Designing an antibody Fv against a bacterial four-helix bundle protein

The site on this bacterial four-helix bundle protein posed a problem of charge. Its helices displayed many aspartates and a glutamate among arginines and a lysine, with little nonpolar surface. Charged groups give up favorable contacts with water when they are buried, a cost that any binder has to repay.

The target sequence was: MERRIELGTRNKEQRTDNGSRRKGDDIAERLLDAVEGAGQMLPGLRLEDASKHVAKQLWRATTGGGANYEEARGAESRADFVHKIRVATKELREAHYWLRVVQRSTWLEPGATDRLVDETDQLVAILVASATTAKSSTSS

The starting Fv was: VH: EVQLVESGGGLVQPGGSLRLSCAASGFDFPSGSVHWVRQAPGKGLEWVAYIGGHSGSTYYADSVKGRFTISADTSKNTAYLQMNSLRAEDTAVYYCARTSILGGLYLMAYWGQGTLVTVSS VL: DIQMTQSPSSLSASVGDRVTITCRASQSIKSKLAWYQQKPGKAPKLLIYSKDKLQSGVPSRFSGSRSGTDFTLTISSLQPEDFATYYCQQGYSARGTFGQGTKVEIK

Computed backbone of the complex, before any changes:
């Protein structure tokens, strides 16, 4: 049966911070999915020296993007948030690059990186928009 | 408010061509990713094509691959579906749909009202 | 390609009934499942994303759940405005595959 707490509360959209929390939770989950996806590629990339280099860089950048986003969620100030989001964004841009390198290679099956190429591209755009929104709200 | 408006539908003979447009406005997030989905009379929804708004990655249903081309013009915030070598089975209402931040990469959060394409002699 | 098998194809129910529609993915799509409602002559409307999250403005009588590759849409107390066709869609790949649809008719 349904949980009593969820039935006892009206709905999450009764307060403005519920929408912001859901957005942050959705982004965090997508980043965890991206880390999982990158991890699933690594065994296939550790067969040659060139692909091993790419695997190492991809793993570092993808996990760095996720970790820095989590730090941004706990930022001490709006400026700290913007800074941490920019760091996460830079890591994800790098992850996106390495995924495109793999996409152009013969190291994995055709299409193996397509979802993650698209996902990292979109996550970068999301984080850029988040930083822009935070900056716009700071001064006014 | 978010709005998607399709245009370019109409009557065309088999073997002909049409170009559909999907103009978008009111978006706060520059996702840019667009799906085309069609629905033949009395039938269910059939995904047709996708373009990633930032990556430009394109994917097509097998039934249209080689005949249809999806593209986007970011300066006009508009996506297009060029349909060539049209067949009777392409007769359908064509919807454009766009993703949102919430919930996923390929979610069809926003839909236009559709434009009818009829392929008949 | 990921196949989405939706059932039933149609059902009839009375106002107030609990209605359940199921959708099965041919492979894991994690939680990347959406449900749409479509009324005659209208575009589809997103109801639920990520298997169980309600889109803004959707009544709380709609809920979704997942067990492995099986997903369920539930309407806890059917209302007259809920007569429509419902579709599931996997959001795991770009090829946005839909289920075949379920027509819900009010008795």
């Amino acid at each position: 049966m349904e949980r009593r707490i969820e039935l006892g509360t009206r709905n999450k959209e009764q307060r403005t911070d519920n929408g912001s929390r859901r957005k942050g939770d959705d982004i965090a989950e997508r980043l965890l999915d991206a880390v999982e996806g990158a991890g699933q590629m690594l065994p296939g990339l550790r067969l040659e020296d060139a692909s091993k280099h790419v695997a190492k860089q991809l793993w570092r950048a993808t996990t760095g993007g996720g970790a820095n986003y989590e730090e941004a969620r706990g930022a001490e100030s709006r400026a700290d948030f913007v800074h941490k989001i920019r760091v996460a964004t830079k890591e994800l841009r790098e992850a996106h690059y390495w995924l495109r390198v793999v996409q152009r290679s013969t190291w994995l099956e055709p299409g193996a990186t397509d979802r993650l190429v698209d996902e990292t591209d979109q996550l970068v755009a999301i984080l850029v928009a988040s930083a822009t929104t935070a900056k716009s709200s700071t001064s006014s | 408010e978010v709005q998607l408006v399709e245009s370019g539908g109409g009557l065309v003979q088999p073997g002909g061509s049409l170009r559909l447009s999907c103009a978008a406005s009111g978006f706060d997030f520059p996702s840019g990713s667009v799906h085309w989905v069609r629905q033949a009379p009395g039938k269910g929804l059939e995904w047709v094509a996708y373009i990633g708004g930032h990556s430009g990655s394109t994917y097509y249903a097998d039934s249209v691959k080689g005949r249809f081309t999806i593209s986007a013009d970011t300066s006009k915030n508009t996506a297009y579906l060029q349909m060539n070598s049209l067949r009777a089975e392409d007769t359908a209402v064509y919807y454009c749909a766009r993703t949102s931040i919430l919930g996923g990469l390929y979610l069809m959060a926003y839909w236009g009202q559709g434009t009818l394409v009829t392929v008949s002699s | 390609d990921i196949q989405m098998t939706q059932s039933p194809s149609s059902l009839s129910a009375s106002v107030g009934d609990r209605v359940t529609i199921t959708c099965r993915a041919s492979q894991s799509i994690k939680s990347k499942l959406a449900w749409y409602q479509q009324k005659p002559g209208k575009a589809p409307k997103l109801l639920i994303y990520s298997k169980d999250k309600l889109q803004s403005g959707v009544p709380s009588r709609f809920s979704g759940s997942r067990s492995g590759t099986d997903f369920t849409l539930t309407i806890s107390s059917l209302q007259p405005e809920d007569f429509a066709t419902y579709y599931c869609q996997q959001g795991y790949s770009a090829r946005g595959t839909f289920g075949q649809g379920t027509k819900v008719e009010i008795k």

All structures and binding effects described here were computed, and none was measured. Binder residues carry H: or L: for the heavy or light chain, and target residues have no prefix. Numbering runs sequentially along each chain instead of following an antibody scheme. Each step was made on the template, the best design up to that point.

Step 1 changed H:Tyr106 to Phe and L:Leu54 to Trp. The tyrosine, in CDR-H3, had hydrogen bonded to Asp118, and the leucine's backbone, in CDR-L2, to Arg22. Modeling suggested that the pair loosened binding, and the template stayed. The variant could not be placed reliably on the target. Either the missing hydroxyl or the bulky indole could have been responsible.

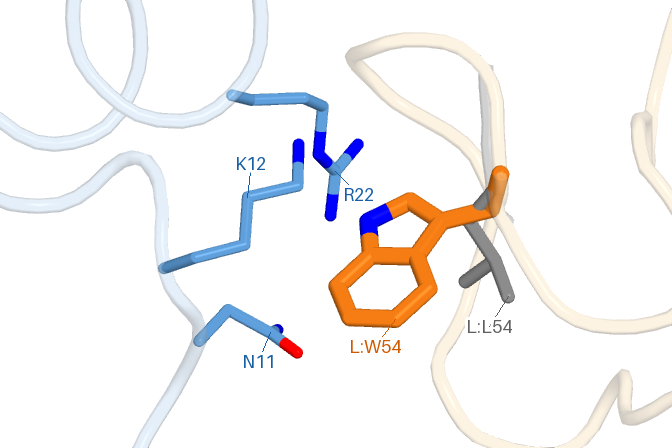
L:Leu54 to Trp near Asn11, Lys12 and Arg22, with the old side chain gray, the new one orange and target residues blue. Dashes in these pictures mark polar contacts in a single prediction; the text follows the consensus of the predictions, so the two can differ.

Step 2 paired H:Tyr106 to Phe with L:Ser93 to Pro, replacing a CDR-L3 serine that had grazed Arg115. The model indicated a weaker interface, and both were dropped. Again no dependable complex emerged. The shared loss of the hydroxyl facing Asp118 was a plausible cause, although that substitution was never tested alone.

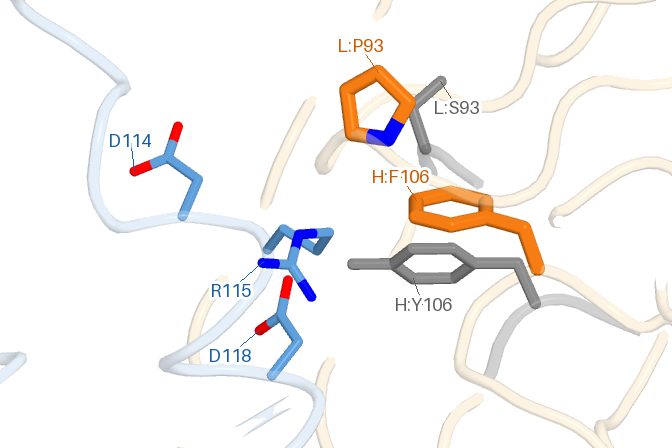
H:Tyr106 to Phe and L:Ser93 to Pro, with Asp114, Arg115 and Asp118.

Step 3 changed H:Ser31 to Ile in CDR-H1 and H:His54 to Ser in CDR-H2. The serine had made no lasting contact, while the histidine had rested against Asp121 and Ala125. Predicted engagement improved, and this became the template.

In a shifted pose, H:Ser54 hydrogen bonded to His96, bonded to Asp118 through its backbone, and lay against Val117 and Asp121. Neighboring H:Ser55 traded its backbone bond to Asp121 for one to Gln103, while H:Ser57 and H:Tyr106 lost their bonds to Asp118. The smaller residue may have let the loop settle closer, but H:Ile31, though still without steady contact, could also have contributed.

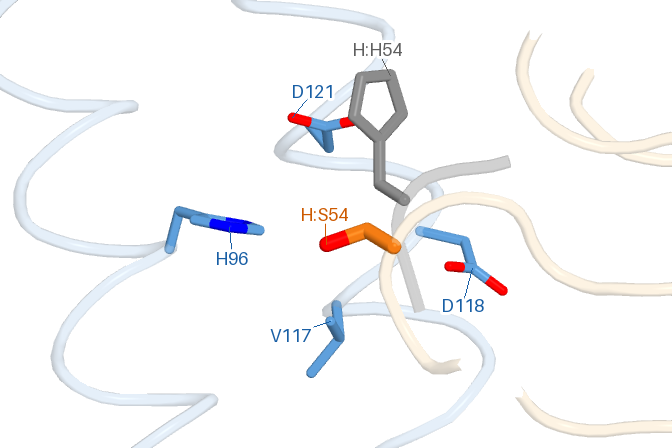
H:His54 to Ser, with His96, Val117, Asp118 and Asp121.

Step 4 changed H:Phe29 to Leu and H:Ser55 to Glu. The CDR-H1 phenylalanine had leaned on Ala125; the serine had touched Asp114 and Val117 and hydrogen bonded to Gln103 and Asp118. The mutant's computed binding was greatly diminished, and it was discarded. No trustworthy structure resulted, but a carboxylate beside these aspartates was probably repelled, and losing the aromatic ring may have added to the cost.

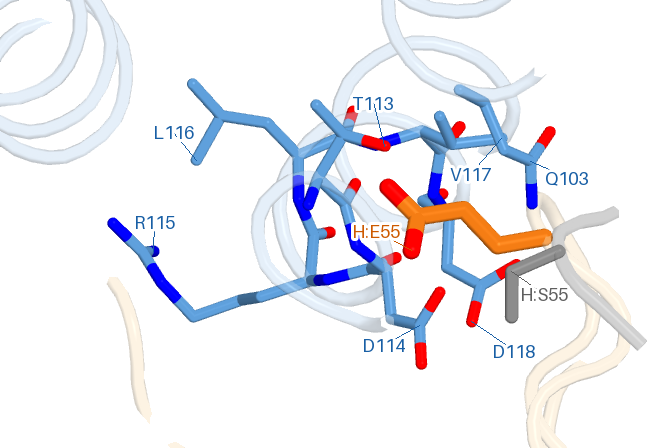
H:Ser55 to Glu, with Gln103, Asp114, Val117 and Asp118.

Step 5 changed H:Ser54 to Gly and L:Lys32 to Leu, removing the hydroxyl that faced His96 and a CDR-L1 salt bridge with Asp33. The substitutions were predicted to weaken binding sharply and were not kept. The pose was uncertain, leaving the lost charge pair and a more flexible CDR-H2 as possible explanations.

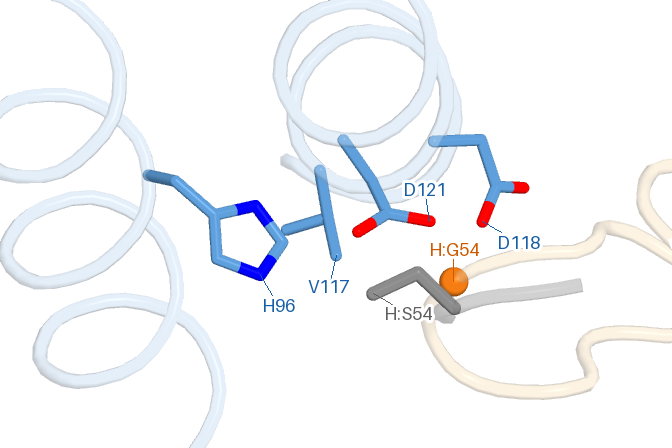
H:Ser54 to Gly, with His96, Val117, Asp118 and Asp121.

Step 6 changed H:Ser57 to Thr, at a CDR-H2 position lying against Asp114. The modeled complex suggested looser binding, so serine stayed. Threonine kept that contact and added a hydrogen bond to Asp114, so the contacts did not explain the loss. The pose shifted, perhaps to accommodate the extra methyl group.

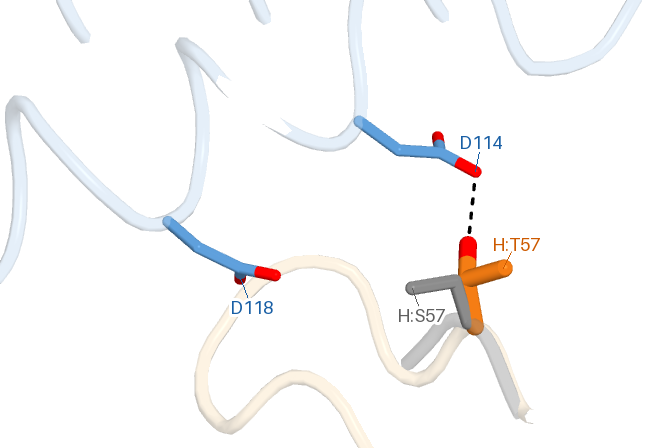
H:Ser57 to Thr, with Asp114 and Asp118.

Step 7 changed H:Tyr50 to Phe in CDR-H2 and L:Leu54 to Phe. The old residues had only brushed Asp118 and Arg21, respectively. The model indicated a much weaker interface, and neither was retained. The variant had no well-defined placement, and such marginal contacts offered little explanation for so large an effect.

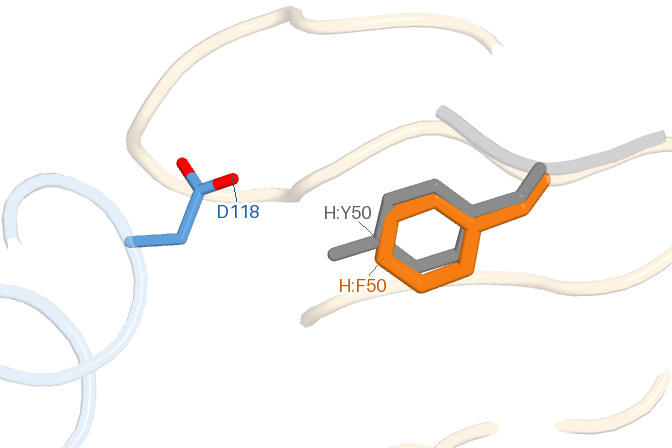
H:Tyr50 to Phe, beside Asp118.

Step 8 changed H:Leu102 to Ile in CDR-H3 and L:Gly91 to Asp in CDR-L3. The leucine had sat against Asp26, and the glycine had no stable contact in this template. Computed engagement improved, and both were carried forward. Isoleucine still met Asp26, the aspartate found no steady partner, and H:Phe29 gained contact with Gln122. A subtle adjustment of the loops was possible, but neither substitution could be credited separately.

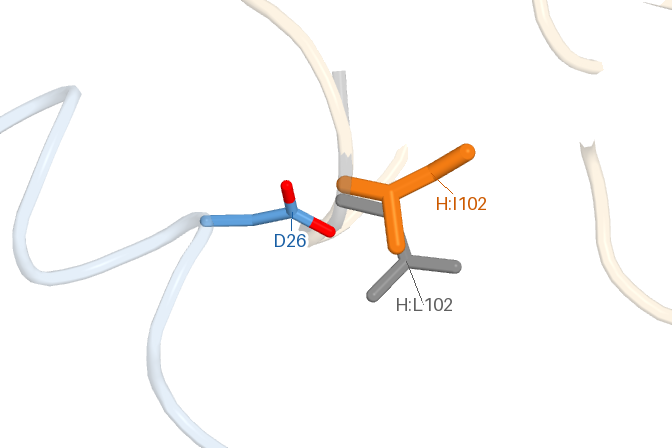
H:Leu102 to Ile, beside Asp26.

Step 9 changed H:Tyr50 to Val alone, where the tyrosine had still just reached Asp118. The mutant's predicted binding was greatly diminished, and tyrosine remained. No reliable complex was obtained. Taken with step 7, this hinted that the whole phenol, hydroxyl included, supported the surrounding loops despite touching the target so lightly.

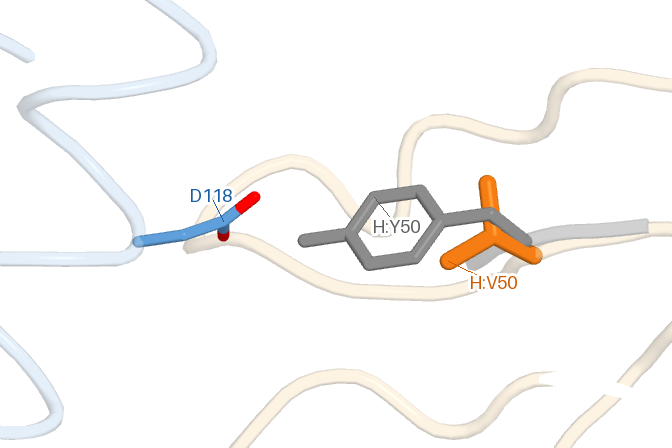
H:Tyr50 to Val, beside Asp118.

Step 10 changed H:Thr99 to Asn, at a CDR-H3 position in faint contact with Gln122. The substitution was predicted to improve binding and entered the template. Asparagine hydrogen bonded to Gln122, while H:Phe29 lost contact with Ala125. The amide's longer reach probably made the new bond possible.

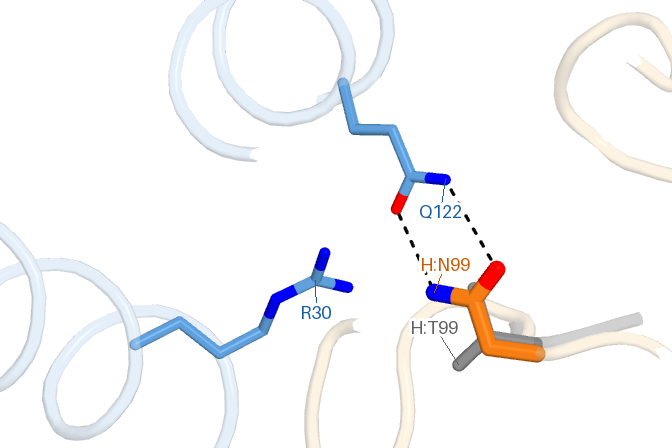
H:Thr99 to Asn, with Arg30 and Gln122.

Step 11 changed H:Leu105 to Pro and L:Leu54 to Gln. The CDR-H3 leucine had lain across Arg115, Asp118, Glu119 and Gln122, and the light-chain leucine had a backbone bond to Arg22. The modeled complex suggested tighter binding, and both were kept.

Proline stayed against Arg115, Asp118 and Glu119 and formed a backbone hydrogen bond to Gln122, while L:Gln54 made no lasting contact. As the pose shifted, H:Ser54 left His96 and Val117 and joined H:Ser55 in bonding to Asp121. H:Ser57 regained Asp118, and H:Phe29 left Gln122. Proline may have stiffened the loop in a suitable shape, though its effect was not isolated.

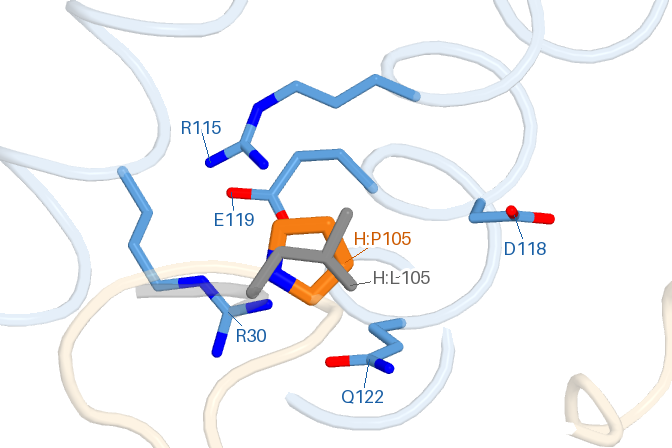
H:Leu105 to Pro, with Arg30, Arg115, Asp118, Glu119 and Gln122.

Step 12 changed H:Ile31 to Asn and H:Gly104 to Tyr. The isoleucine had no steady partner, and the CDR-H3 glycine had skirted Arg30, Arg115, Glu119 and Gln122. The model indicated a far weaker interface, so the template stood. The binding geometry was unresolved. A large ring may have crowded those side chains, although a cost from H:Asn31 could not be excluded.

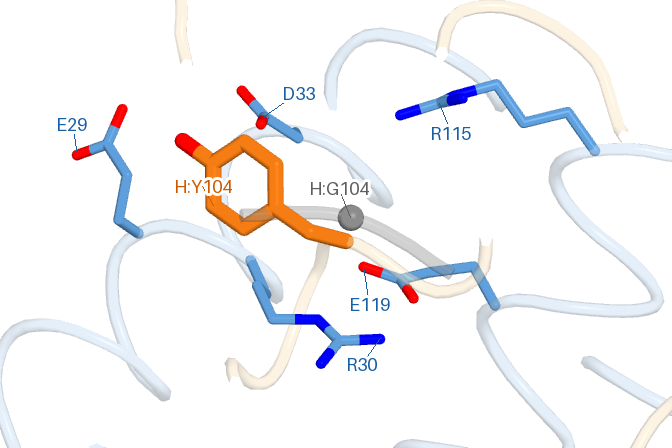
H:Gly104 to Tyr, with Arg30, Asp33, Arg115 and Glu119.

Step 13 changed H:Ser57 to Asp, where serine had hydrogen bonded to Asp118. Predicted engagement was strongly reduced, and the substitution was dropped. No credible pose was found. Replacing a hydrogen bond donor with a negative charge probably repelled Asp118; with step 6, this suggested that the position needed something both small and neutral.

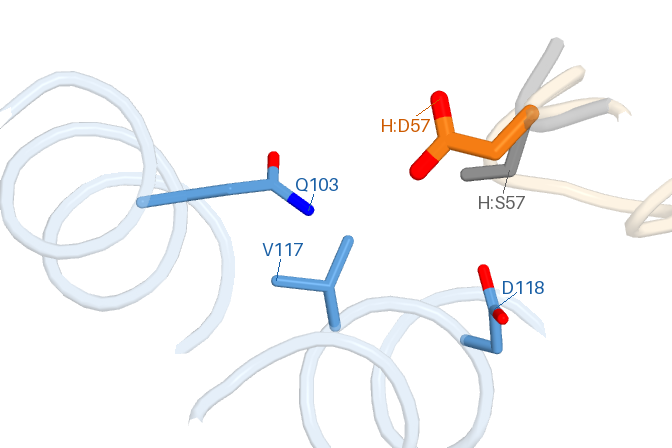
H:Ser57 to Asp, with Gln103, Val117 and Asp118.

Step 14 changed H:Tyr59 to Lys and H:Gly104 to Gln. The CDR-H2 tyrosine had covered Asp114 and hydrogen bonded to Asp118, while the glycine had only its glancing contacts. The mutant's computed binding was diminished, and it was not adopted.

Lysine formed a salt bridge with Asp118, and glutamine bonded to Asp33 and Arg115 and touched Glu119. Other contacts appeared with Lys23, Asp121 and Ala129, but H:Ser57 lost Asp118 and L:Lys32 lost Asp33. The new side chains may have competed for target groups that already had good partners.

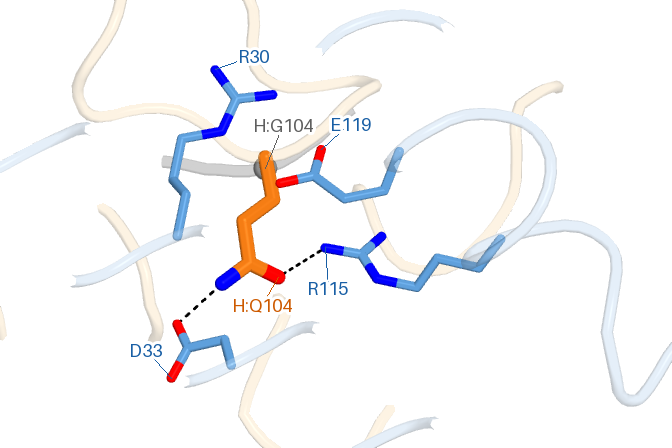
H:Gly104 to Gln, with Arg30, Asp33, Arg115 and Glu119.

The best design was the template from step 11, predicted to bind far better than the starting Fv. It carried H:Ser31 to Ile, H:His54 to Ser, H:Thr99 to Asn, H:Leu102 to Ile, H:Leu105 to Pro, L:Leu54 to Gln and L:Gly91 to Asp.

Its sequence was: VH: EVQLVESGGGLVQPGGSLRLSCAASGFDFPIGSVHWVRQAPGKGLEWVAYIGGSSGSTYYADSVKGRFTISADTSKNTAYLQMNSLRAEDTAVYYCARNSIIGGPYLMAYWGQGTLVTVSS VL: DIQMTQSPSSLSASVGDRVTITCRASQSIKSKLAWYQQKPGKAPKLLIYSKDKQQSGVPSRFSGSRSGTDFTLTISSLQPEDFATYYCQQDYSARGTFGQGTKVEIK

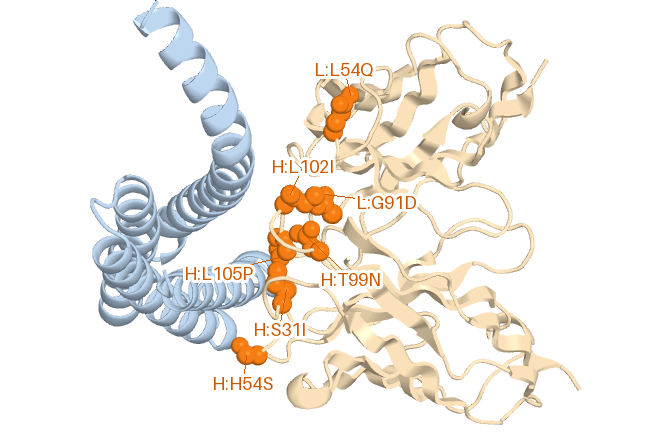
The final complex, with the target pale blue, the binder pale orange and side chains that differ from the start as orange spheres.

Overall, the predictions favored neutral hydrogen bond donors along the target's acidic stretch. In the confidently modeled final complex, H:Gly53, H:Ser54 and H:Ser55 bonded to Asp121, largely through backbone, while H:Ser57, H:Tyr59 and H:Tyr106 converged on Asp118. Nonpolar packing came from H:Phe29 and H:Ile101 on Ile126, H:Ile102 on Asp26, and compact H:Pro105, whose backbone held Gln122. An amide at H:Asn99 was also favored, although its bond did not persist. Charged side chains met opposite charges, H:Asp28 with Lys23 and L:Lys32 with Asp33, and the backbones of L:Asp91 and L:Tyr92 held Arg115.

The predictions argued most directly against replacing H:Ser57 with a larger or acidic residue and against trading H:Tyr50 for a small aliphatic one. Paired substitutions also cautioned against an acid at H:Ser55, bulk at H:Gly104, and removing the H:Tyr106 hydroxyl or the L:Lys32 charge. Added polar contacts did not ensure better predicted binding, particularly when existing ones were lost.